# A minibinder at the strand edge of a Wzt C-terminal domain

The surface covered by this binder consisted of an exposed β-strand, a mostly hydrophobic patch beside it, and a loop carrying both acidic and basic side chains. The target was a Wzt C-terminal domain-containing protein from a marine sediment metagenome, and the binder was a 73-residue minibinder. All structures and outcomes were computed predictions, not measurements.

Target sequence: MTFETGPYLKMACFCERVLREVDGVATVVRVIDRLTHTESKPDAPPEMPPVTYEMKLVIMLIPGEARGRHDLKIERELPSGIRDKPLGLTVQLEGGNRGANIVMDTKMTFPLEGLYWFNVYLDDVLLTKIPFQVLYQRISIPGVAPGAAP

Starting binder sequence: SKTILVWTWTQKIGGKTLTVTLTQEIDDDDPDDVTYIVTVTDADGRSATFVYKEDDDTGKVRLLSKTFKDDDN

In silico complex, binder last:
Amino acid sequence: MTFETGPYLKMACFCERVLREVDGVATVVRVIDRLTHTESKPDAPPEMPPVTYEMKLVIMLIPGEARGRHDLKIERELPSGIRDKPLGLTVQLEGGNRGANIVMDTKMTFPLEGLYWFNVYLDDVLLTKIPFQVLYQRISIPGVAPGAAP
Amino acid sequence: SKTILVWTWTQKIGGKTLTVTLTQEIDDDDPDDVTYIVTVTDADGRSATFVYKEDDDTGKVRLLSKTFKDDDN
């Protein structure tokens, strides 16, 4: 509840890769806050088809005085305002400033273009809202596109 | 077609590291119709997979299947 007792959110983001260094320190490689889906075919639909994308989710907590089992929830909010059923998992907090790091591999279908929110709760308290922008782009010049080959 | 959300993380239980994969398969025609697929894998490659649905009104869990894989035959 109060700032001084914790737990605190240290960071929460999507990224391409997390490296675990030999000394256990994490390196977060390429923080991601958007996805552009590009269709280069002449018959590309006017609305984005559902797309599936893989990325990592990193959530780092500082326990403060929090100990024992706590409930972490992640709730995706679509651009339409629809909220998916949240992912819930139990995290173990050991108190102090010993970080509790959650690194998840994700694979998600994005059915709509627009702004998504990933709402992160600990024990039903909102810690943060992670924005993720999905953009749909159609290339009108057949055979000549910014990324014409994969 | 179905919307999927797949989440994979590790947990340490009793000194053992387990990999947990949870898949949410959301029916495109009914967003409240979600099938959950949970696979727990240990360091030796042995795994258990559970498929279930949750009733929206009661919160009751209905287990549809349970499958075990033993990698050290």

In the starting model, the binder's first strand paired with the target, with I4, V6 and T8 making backbone hydrogen bonds to target T109, K107 and D105, respectively. The alternating side chains faced the patch: L5 lay against target R76 and M108, W7 against target I74, L87, M104, T106 and M108, and W9 against target L87, L89 and M104.

Each mutant was made from, and compared with, the current lead, meaning the best design up to that point. Residues below belong to the binder unless marked as the target's.

## The paired strand and its neighbours

Q11→S with Q24→H was predicted to be a large loss for binding. Q11, on the first strand, had only grazed target T90, while Q24, on the second, had hydrogen-bonded to the backbone of target K85. The mutant could not be placed reliably on the target. A histidine ring may have been unable to reproduce the glutamine's bond, although the two edits were not separated.

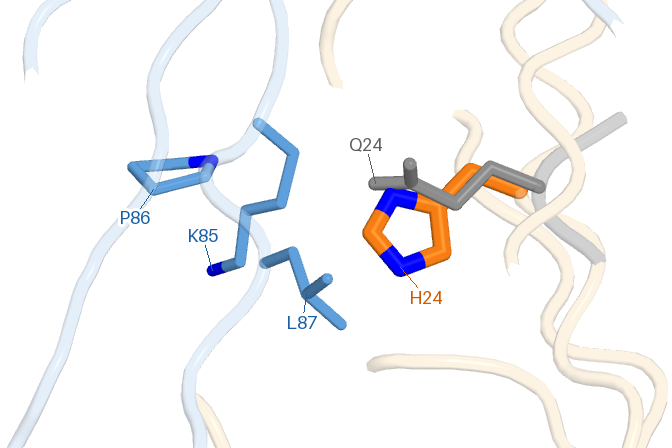
Q24→H is shown near target K85, P86 and L87, with the old side chain gray, the new one orange and the target's residues blue. The close-ups each come from a single predicted structure, whose polar contacts are dashed; a bond that most other predictions lack is treated as absent in the text.

The binder with T3→H and I4→L was predicted to outbind the starting design, and it became the current lead. H3 rested on target T109 as threonine had. L4 kept the backbone pairing with that residue but gave up isoleucine's packing against target K107, while L5 gained a contact with target D84. These small shifts did not clearly explain the gain or assign it to either edit.

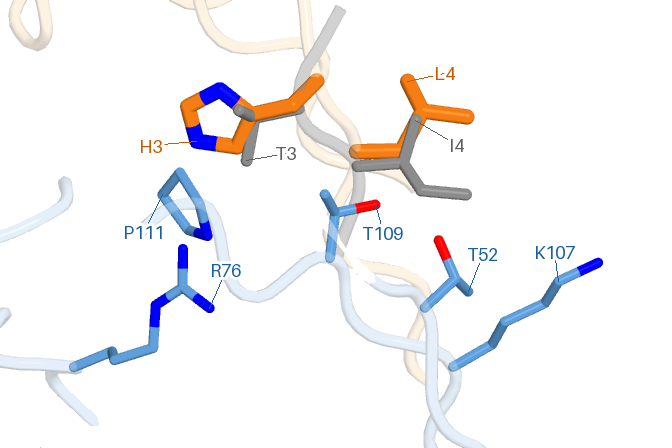
T3→H and I4→L are shown with target K107, T109 and P111 among the surrounding residues.

With L4→K and L5→E, the mutant ranked far below the current lead in predicted binding. L4 had contributed backbone pairing, whereas the L5 side chain had lain against target R76, D84 and M108. No dependable complex emerged. Placing a carboxylate beside a methionine and an aspartate was a plausible cause, though the lysine may also have contributed.

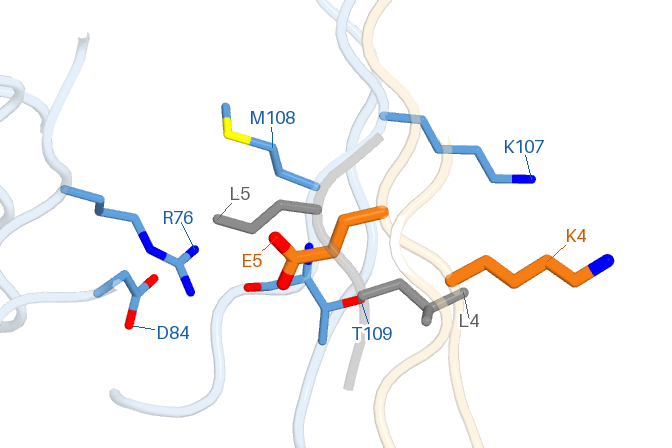
L4→K and L5→E are shown beside target R76, D84, K107, M108 and T109.

The Q24→N mutant was predicted to lose much of its affinity for the target. Asparagine offered the same amide on a chain one methylene shorter, and it merely brushed target K85 where glutamine had bonded to the backbone. Salt bridges to that lysine formed from D32 and E54 as the one from D56 disappeared. This single edit suggested that reaching the backbone mattered more than extra charge pairing.

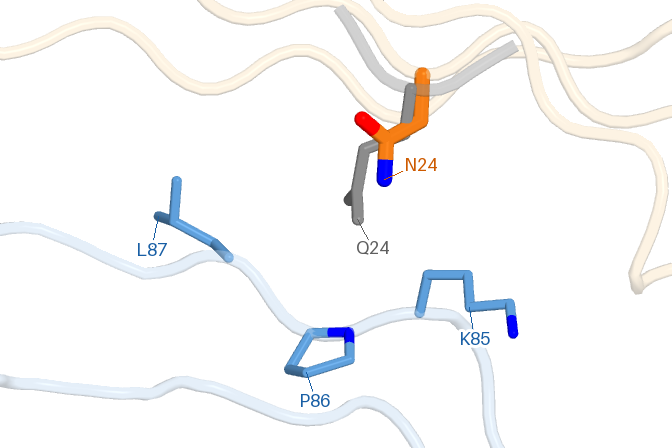
Q24→N is shown next to target K85, P86 and L87.

L5→W with I26→N strongly disfavored complex formation in the prediction. L5 had fitted against target R76, D84 and M108, and I26, on the second strand, had also touched target D84. The mutant had no trustworthy bound arrangement. Tryptophan may have been too bulky for the leucine's space, or asparagine may have removed useful nonpolar packing.

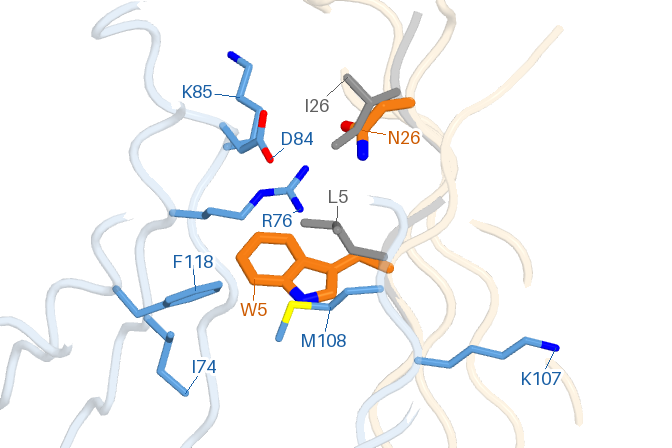
L5→W and I26→N are shown among target I74, R76, D84, M108 and F118.

Given V6→P and D32→N, the mutant was expected to fall far short of the current lead in binding. V6 had paired with the backbone of target K107, and the loop residue D32 had touched target K85. The new complex was too uncertain to interpret. Proline lacks an amide hydrogen and distorts β-strands, making it the likelier cause, but it was not tried alone.

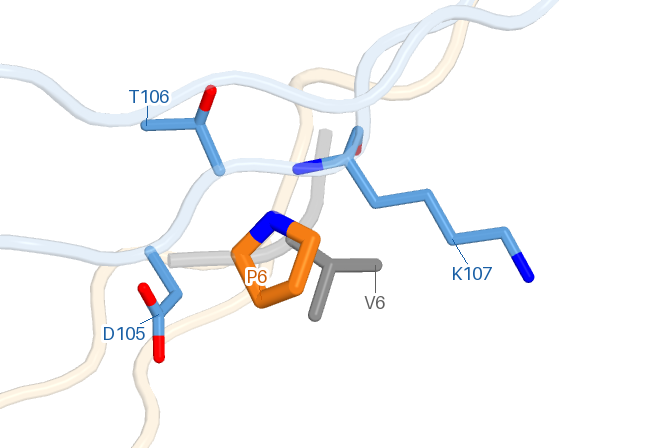
V6→P is shown near target D105, T106 and K107, with the mutant laid onto the earlier design's pose.

## The target loop and the wider binder sheet

L4→I with E54→W was a predicted gain for binding, and both edits joined H3 in the current lead. Position 4 regained its original isoleucine and stayed paired with target T109. On the fourth strand, E54 had made no lasting contact, whereas W54 lay against target K85; an indole can cover the aliphatic part of a lysine and attract its charge.

Elsewhere, Q11 and Y36 gained hydrogen bonds to the backbones of target T90 and P86, D32 replaced D56 as the salt-bridge partner of target K85, and L5 left target D84. The new packing pointed toward W54, without isolating its effect.

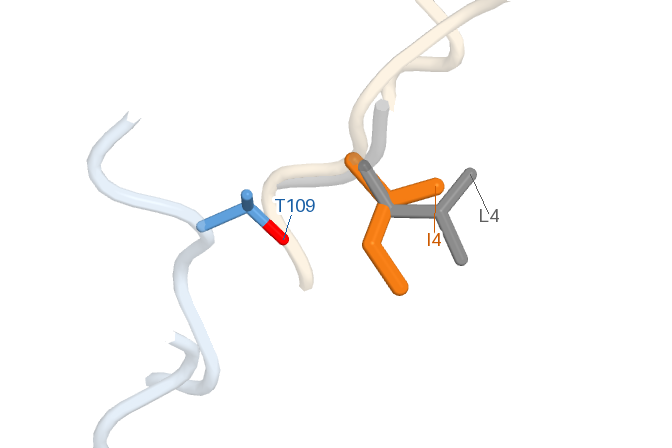
L4→I is shown beside target T109.

The binder with I4→V and Q24→K was predicted to underperform the current lead by a wide margin. I4 had paired with target T109 and Q24 had bonded to the backbone of target K85, but the mutant found no convincing position. Replacing that amide with a positive charge close to a target lysine was the more probable difficulty.

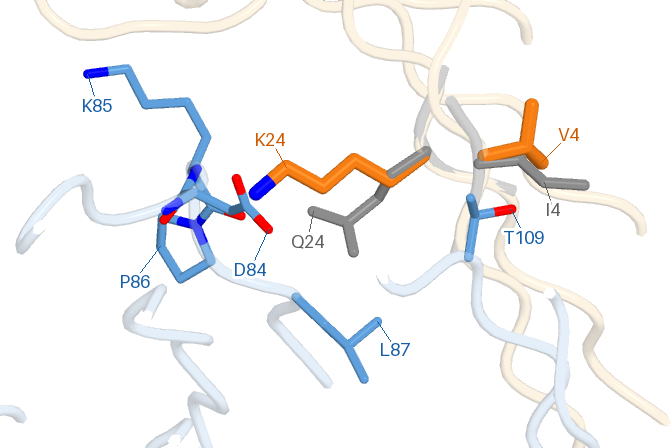
I4→V and Q24→K are shown with target D84, K85, P86, L87 and T109, with the mutant laid onto the earlier design's pose.

With V61→L, the mutant ranked alongside the current lead in predicted binding. Neither side chain at this fifth-strand position made a persistent contact with the target, which probably explained why the extra carbon mattered little. The edit was not carried forward.

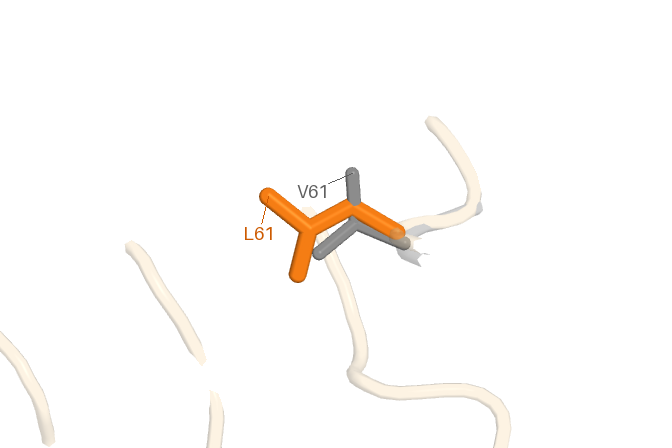
V61→L is shown with no target residue close enough to be drawn.

The Y36→F mutant was predicted to keep about the affinity of the current lead. Removing the hydroxyl from this third-strand residue removed its hydrogen bond to the backbone of target P86, leaving a ring that skimmed target K85 and P86. That bond therefore appeared dispensable, unlike the one from Q24. The current lead retained tyrosine.

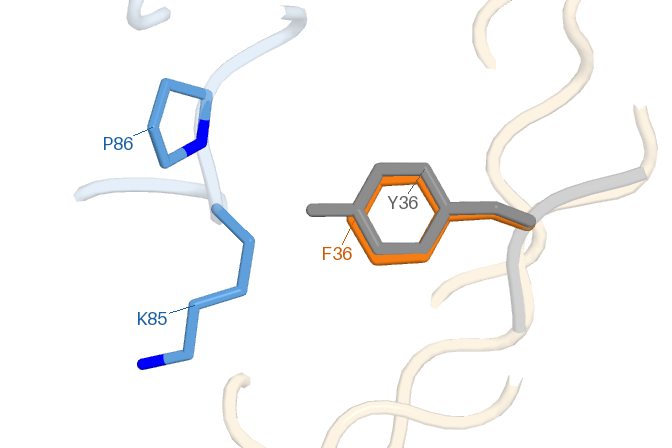
Y36→F is shown near target K85 and P86.

## The two faces of the paired strand

I4→L with V6→L left predicted complex formation essentially unaffected. Both leucines preserved the backbone bonds to target T109 and K107, and L6 leaned on the lysine as valine had. Because strand pairing uses main-chain atoms, it could plausibly accommodate either side-chain shape. Neither edit was kept.

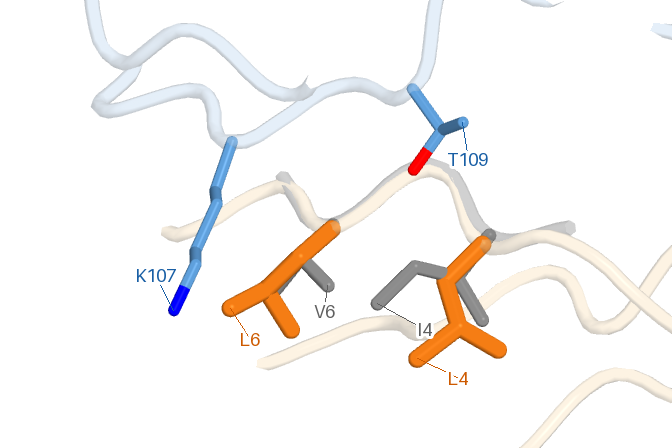
I4→L and V6→L are shown alongside target K107 and T109.

Given W7→A and W9→M, the mutant was expected to fall short of the current lead in binding. W7 had spread across target I74, L87, M104, T106, M108 and F118, of which alanine reached only M104. M9 held on to target L89 and M104 and exchanged target L87 for I102. Nearby contacts also shifted, with L5 moving from target R76 to L87. Poorer coverage of the hydrophobic patch probably caused the loss, though each edit's share remained unknown.

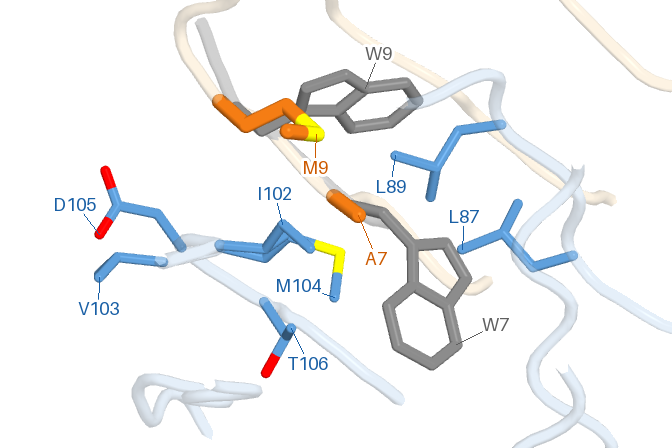
W7→A and W9→M are shown against target L87, L89, I102, M104 and T106.

L5→E with D56→N was computed to be a large loss for binding. Leucine had packed against target R76 and M108. Glutamate still touched the methionine, formed a salt bridge with the arginine and bonded to the backbone of target T109, while W9 lost target L87. Loop position 56 only grazed target K85 before and after. As both mutants containing E5 fared badly, the new polar contacts may not have repaid the cost of partly burying a charge.

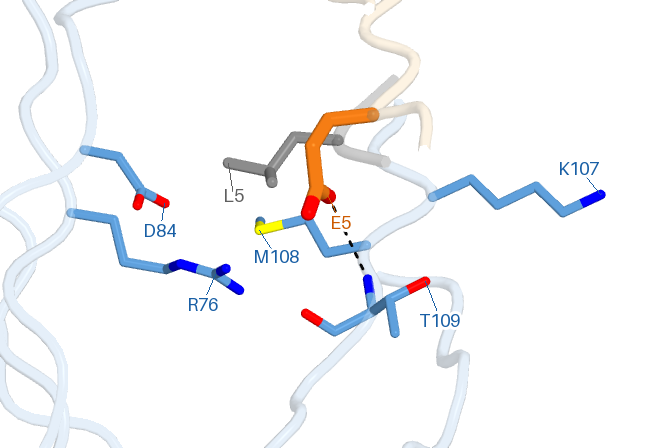
L5→E is shown among target R76, D84, K107, M108 and T109.

The binder with I4→V alone was predicted to match the current lead, and it was not adopted. Backbone pairing with target T109 survived, although V6 no longer packed against target K107. This tolerance implicated Q24→K in the large loss seen earlier, when the two edits had been combined.

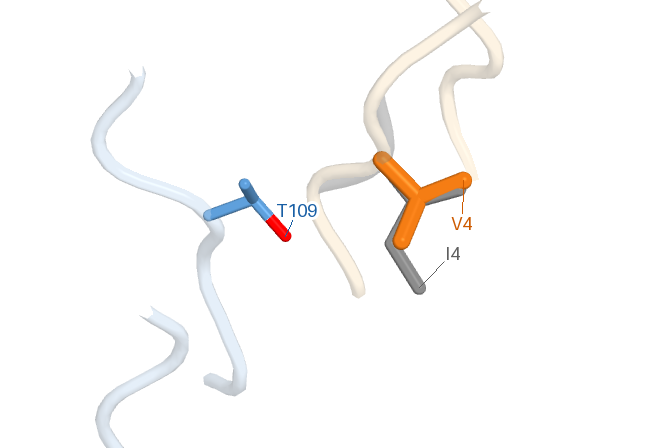
I4→V is shown next to target T109.

With V6→I, the mutant ranked level with the current lead in modelled binding. Isoleucine, β-branched like valine and similarly suited to a strand, kept both the backbone bond and the packing with target K107. Its added carbon brought no evident benefit, and valine stayed.

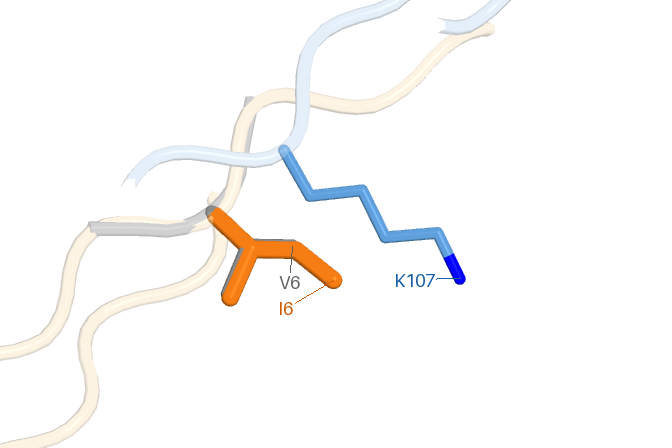
V6→I is shown against target K107.

## The rim of the hydrophobic patch

The I26→P mutant was expected to lose a great deal of affinity for the target. Isoleucine had rested against target D84, whereas proline made no stable contact, and P31 in the binder's adjoining loop lost its contact with target I82. Proline may have both removed packing and bent the second strand, disturbing how the binder met the target loop.

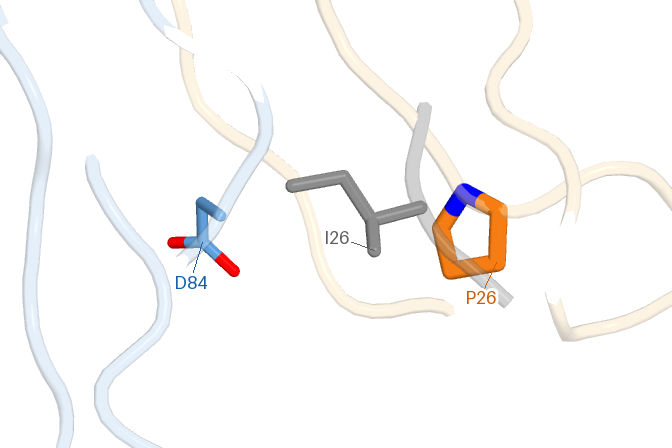
I26→P is shown near target D84.

V6→Q with Y36→Q made little difference to predicted complex formation, and neither edit was retained. Q6 preserved the backbone bond and packing with target K107, while Q36 lost tyrosine's bond to target P86. H3 picked up target P111, and I4 added contacts with target K107 and T109, which may have compensated. Position 6 thus seemed to accept a polar side chain as long as the strands still paired.

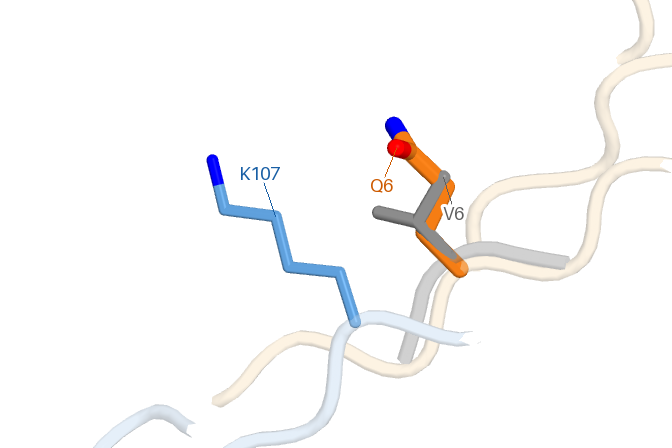
V6→Q is shown beside target K107.

Given L22→V, the mutant was expected to surpass the current lead in binding, and it took over that role. Both leucine and valine at this second-strand position packed against target L87, so the contacts did not explain the gain. Valine's greater preference for β-structure may have steadied the sheet, or its smaller size may have allowed a better fit.

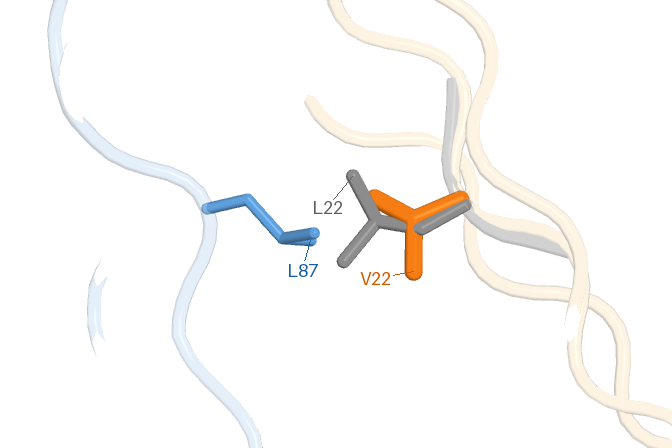
L22→V is shown against target L87.

W54→R was a predicted loss for binding. Arginine still lay against target K85, but it brought a positive charge close to the lysine's own, where tryptophan had offered a neutral aromatic face. Repulsion, loss of the ring or both could have accounted for the result, and W54 was retained.

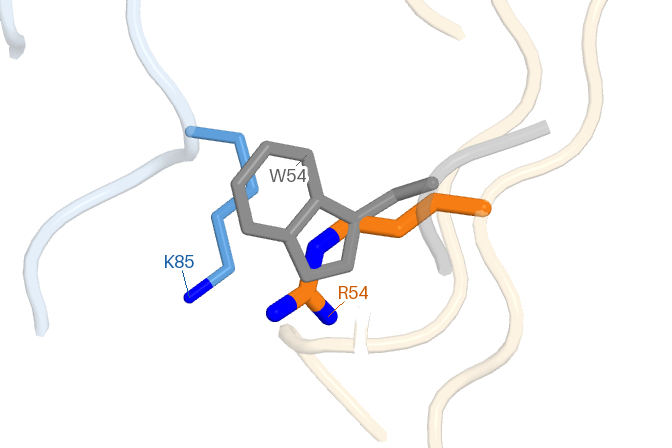
W54→R is shown next to target K85.

## The whole interface

The best design overall was the mutant that introduced L22→V. It differed from the start by T3→H, L22→V and E54→W, position 4 having returned to isoleucine. Its predicted binding was far better than that of the starting design, and its interface was modelled with confidence.

Final binder sequence: SKHILVWTWTQKIGGKTLTVTVTQEIDDDDPDDVTYIVTVTDADGRSATFVYKWDDDTGKVRLLSKTFKDDDN

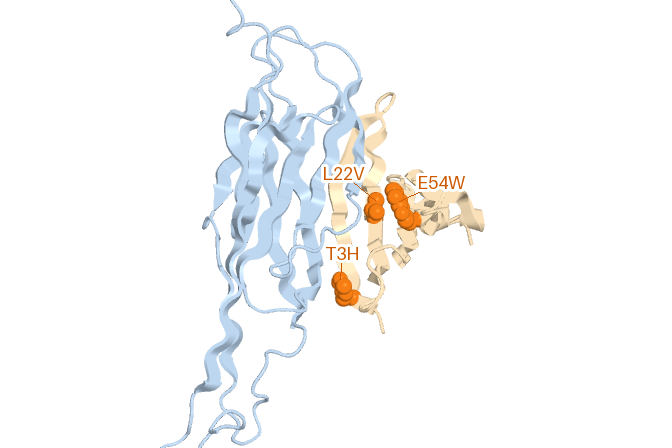
The whole final complex is shown with the target pale blue, the binder pale orange and the side chains changed by T3→H, L22→V and E54→W as orange spheres.

The predictions favored a binder that paired its first strand with target T109, K107 and D105 through the backbone of positions 4, 6 and 8. Side-chain identity mattered little among isoleucine, leucine and valine at 4 and 6, and glutamine was also tolerated at 6. The strand's other face appeared more demanding, with leucine preferred at 5 and the tryptophan pair at 7 and 9 covering the hydrophobic patch. Valine was better than leucine at 22, beside target L87. Histidine at 3 accompanied a gain but was never tested alone.

At the target loop, the predictions favored a glutamine at 24 that could reach the backbone of target K85, isoleucine at 26 against target D84, and a neutral aromatic at 54 over the target lysine. The hydrogen bond from Y36 appeared optional. The clearest things to avoid were a shorter amide at 24, proline at 26 and arginine at 54. Paired edits also argued against histidine or lysine at 24, proline at 6, glutamate or tryptophan at 5, and shrinking both tryptophans on the first strand. New salt bridges did not rescue predicted binding when hydrophobic packing or the backbone bond from Q24 was given up.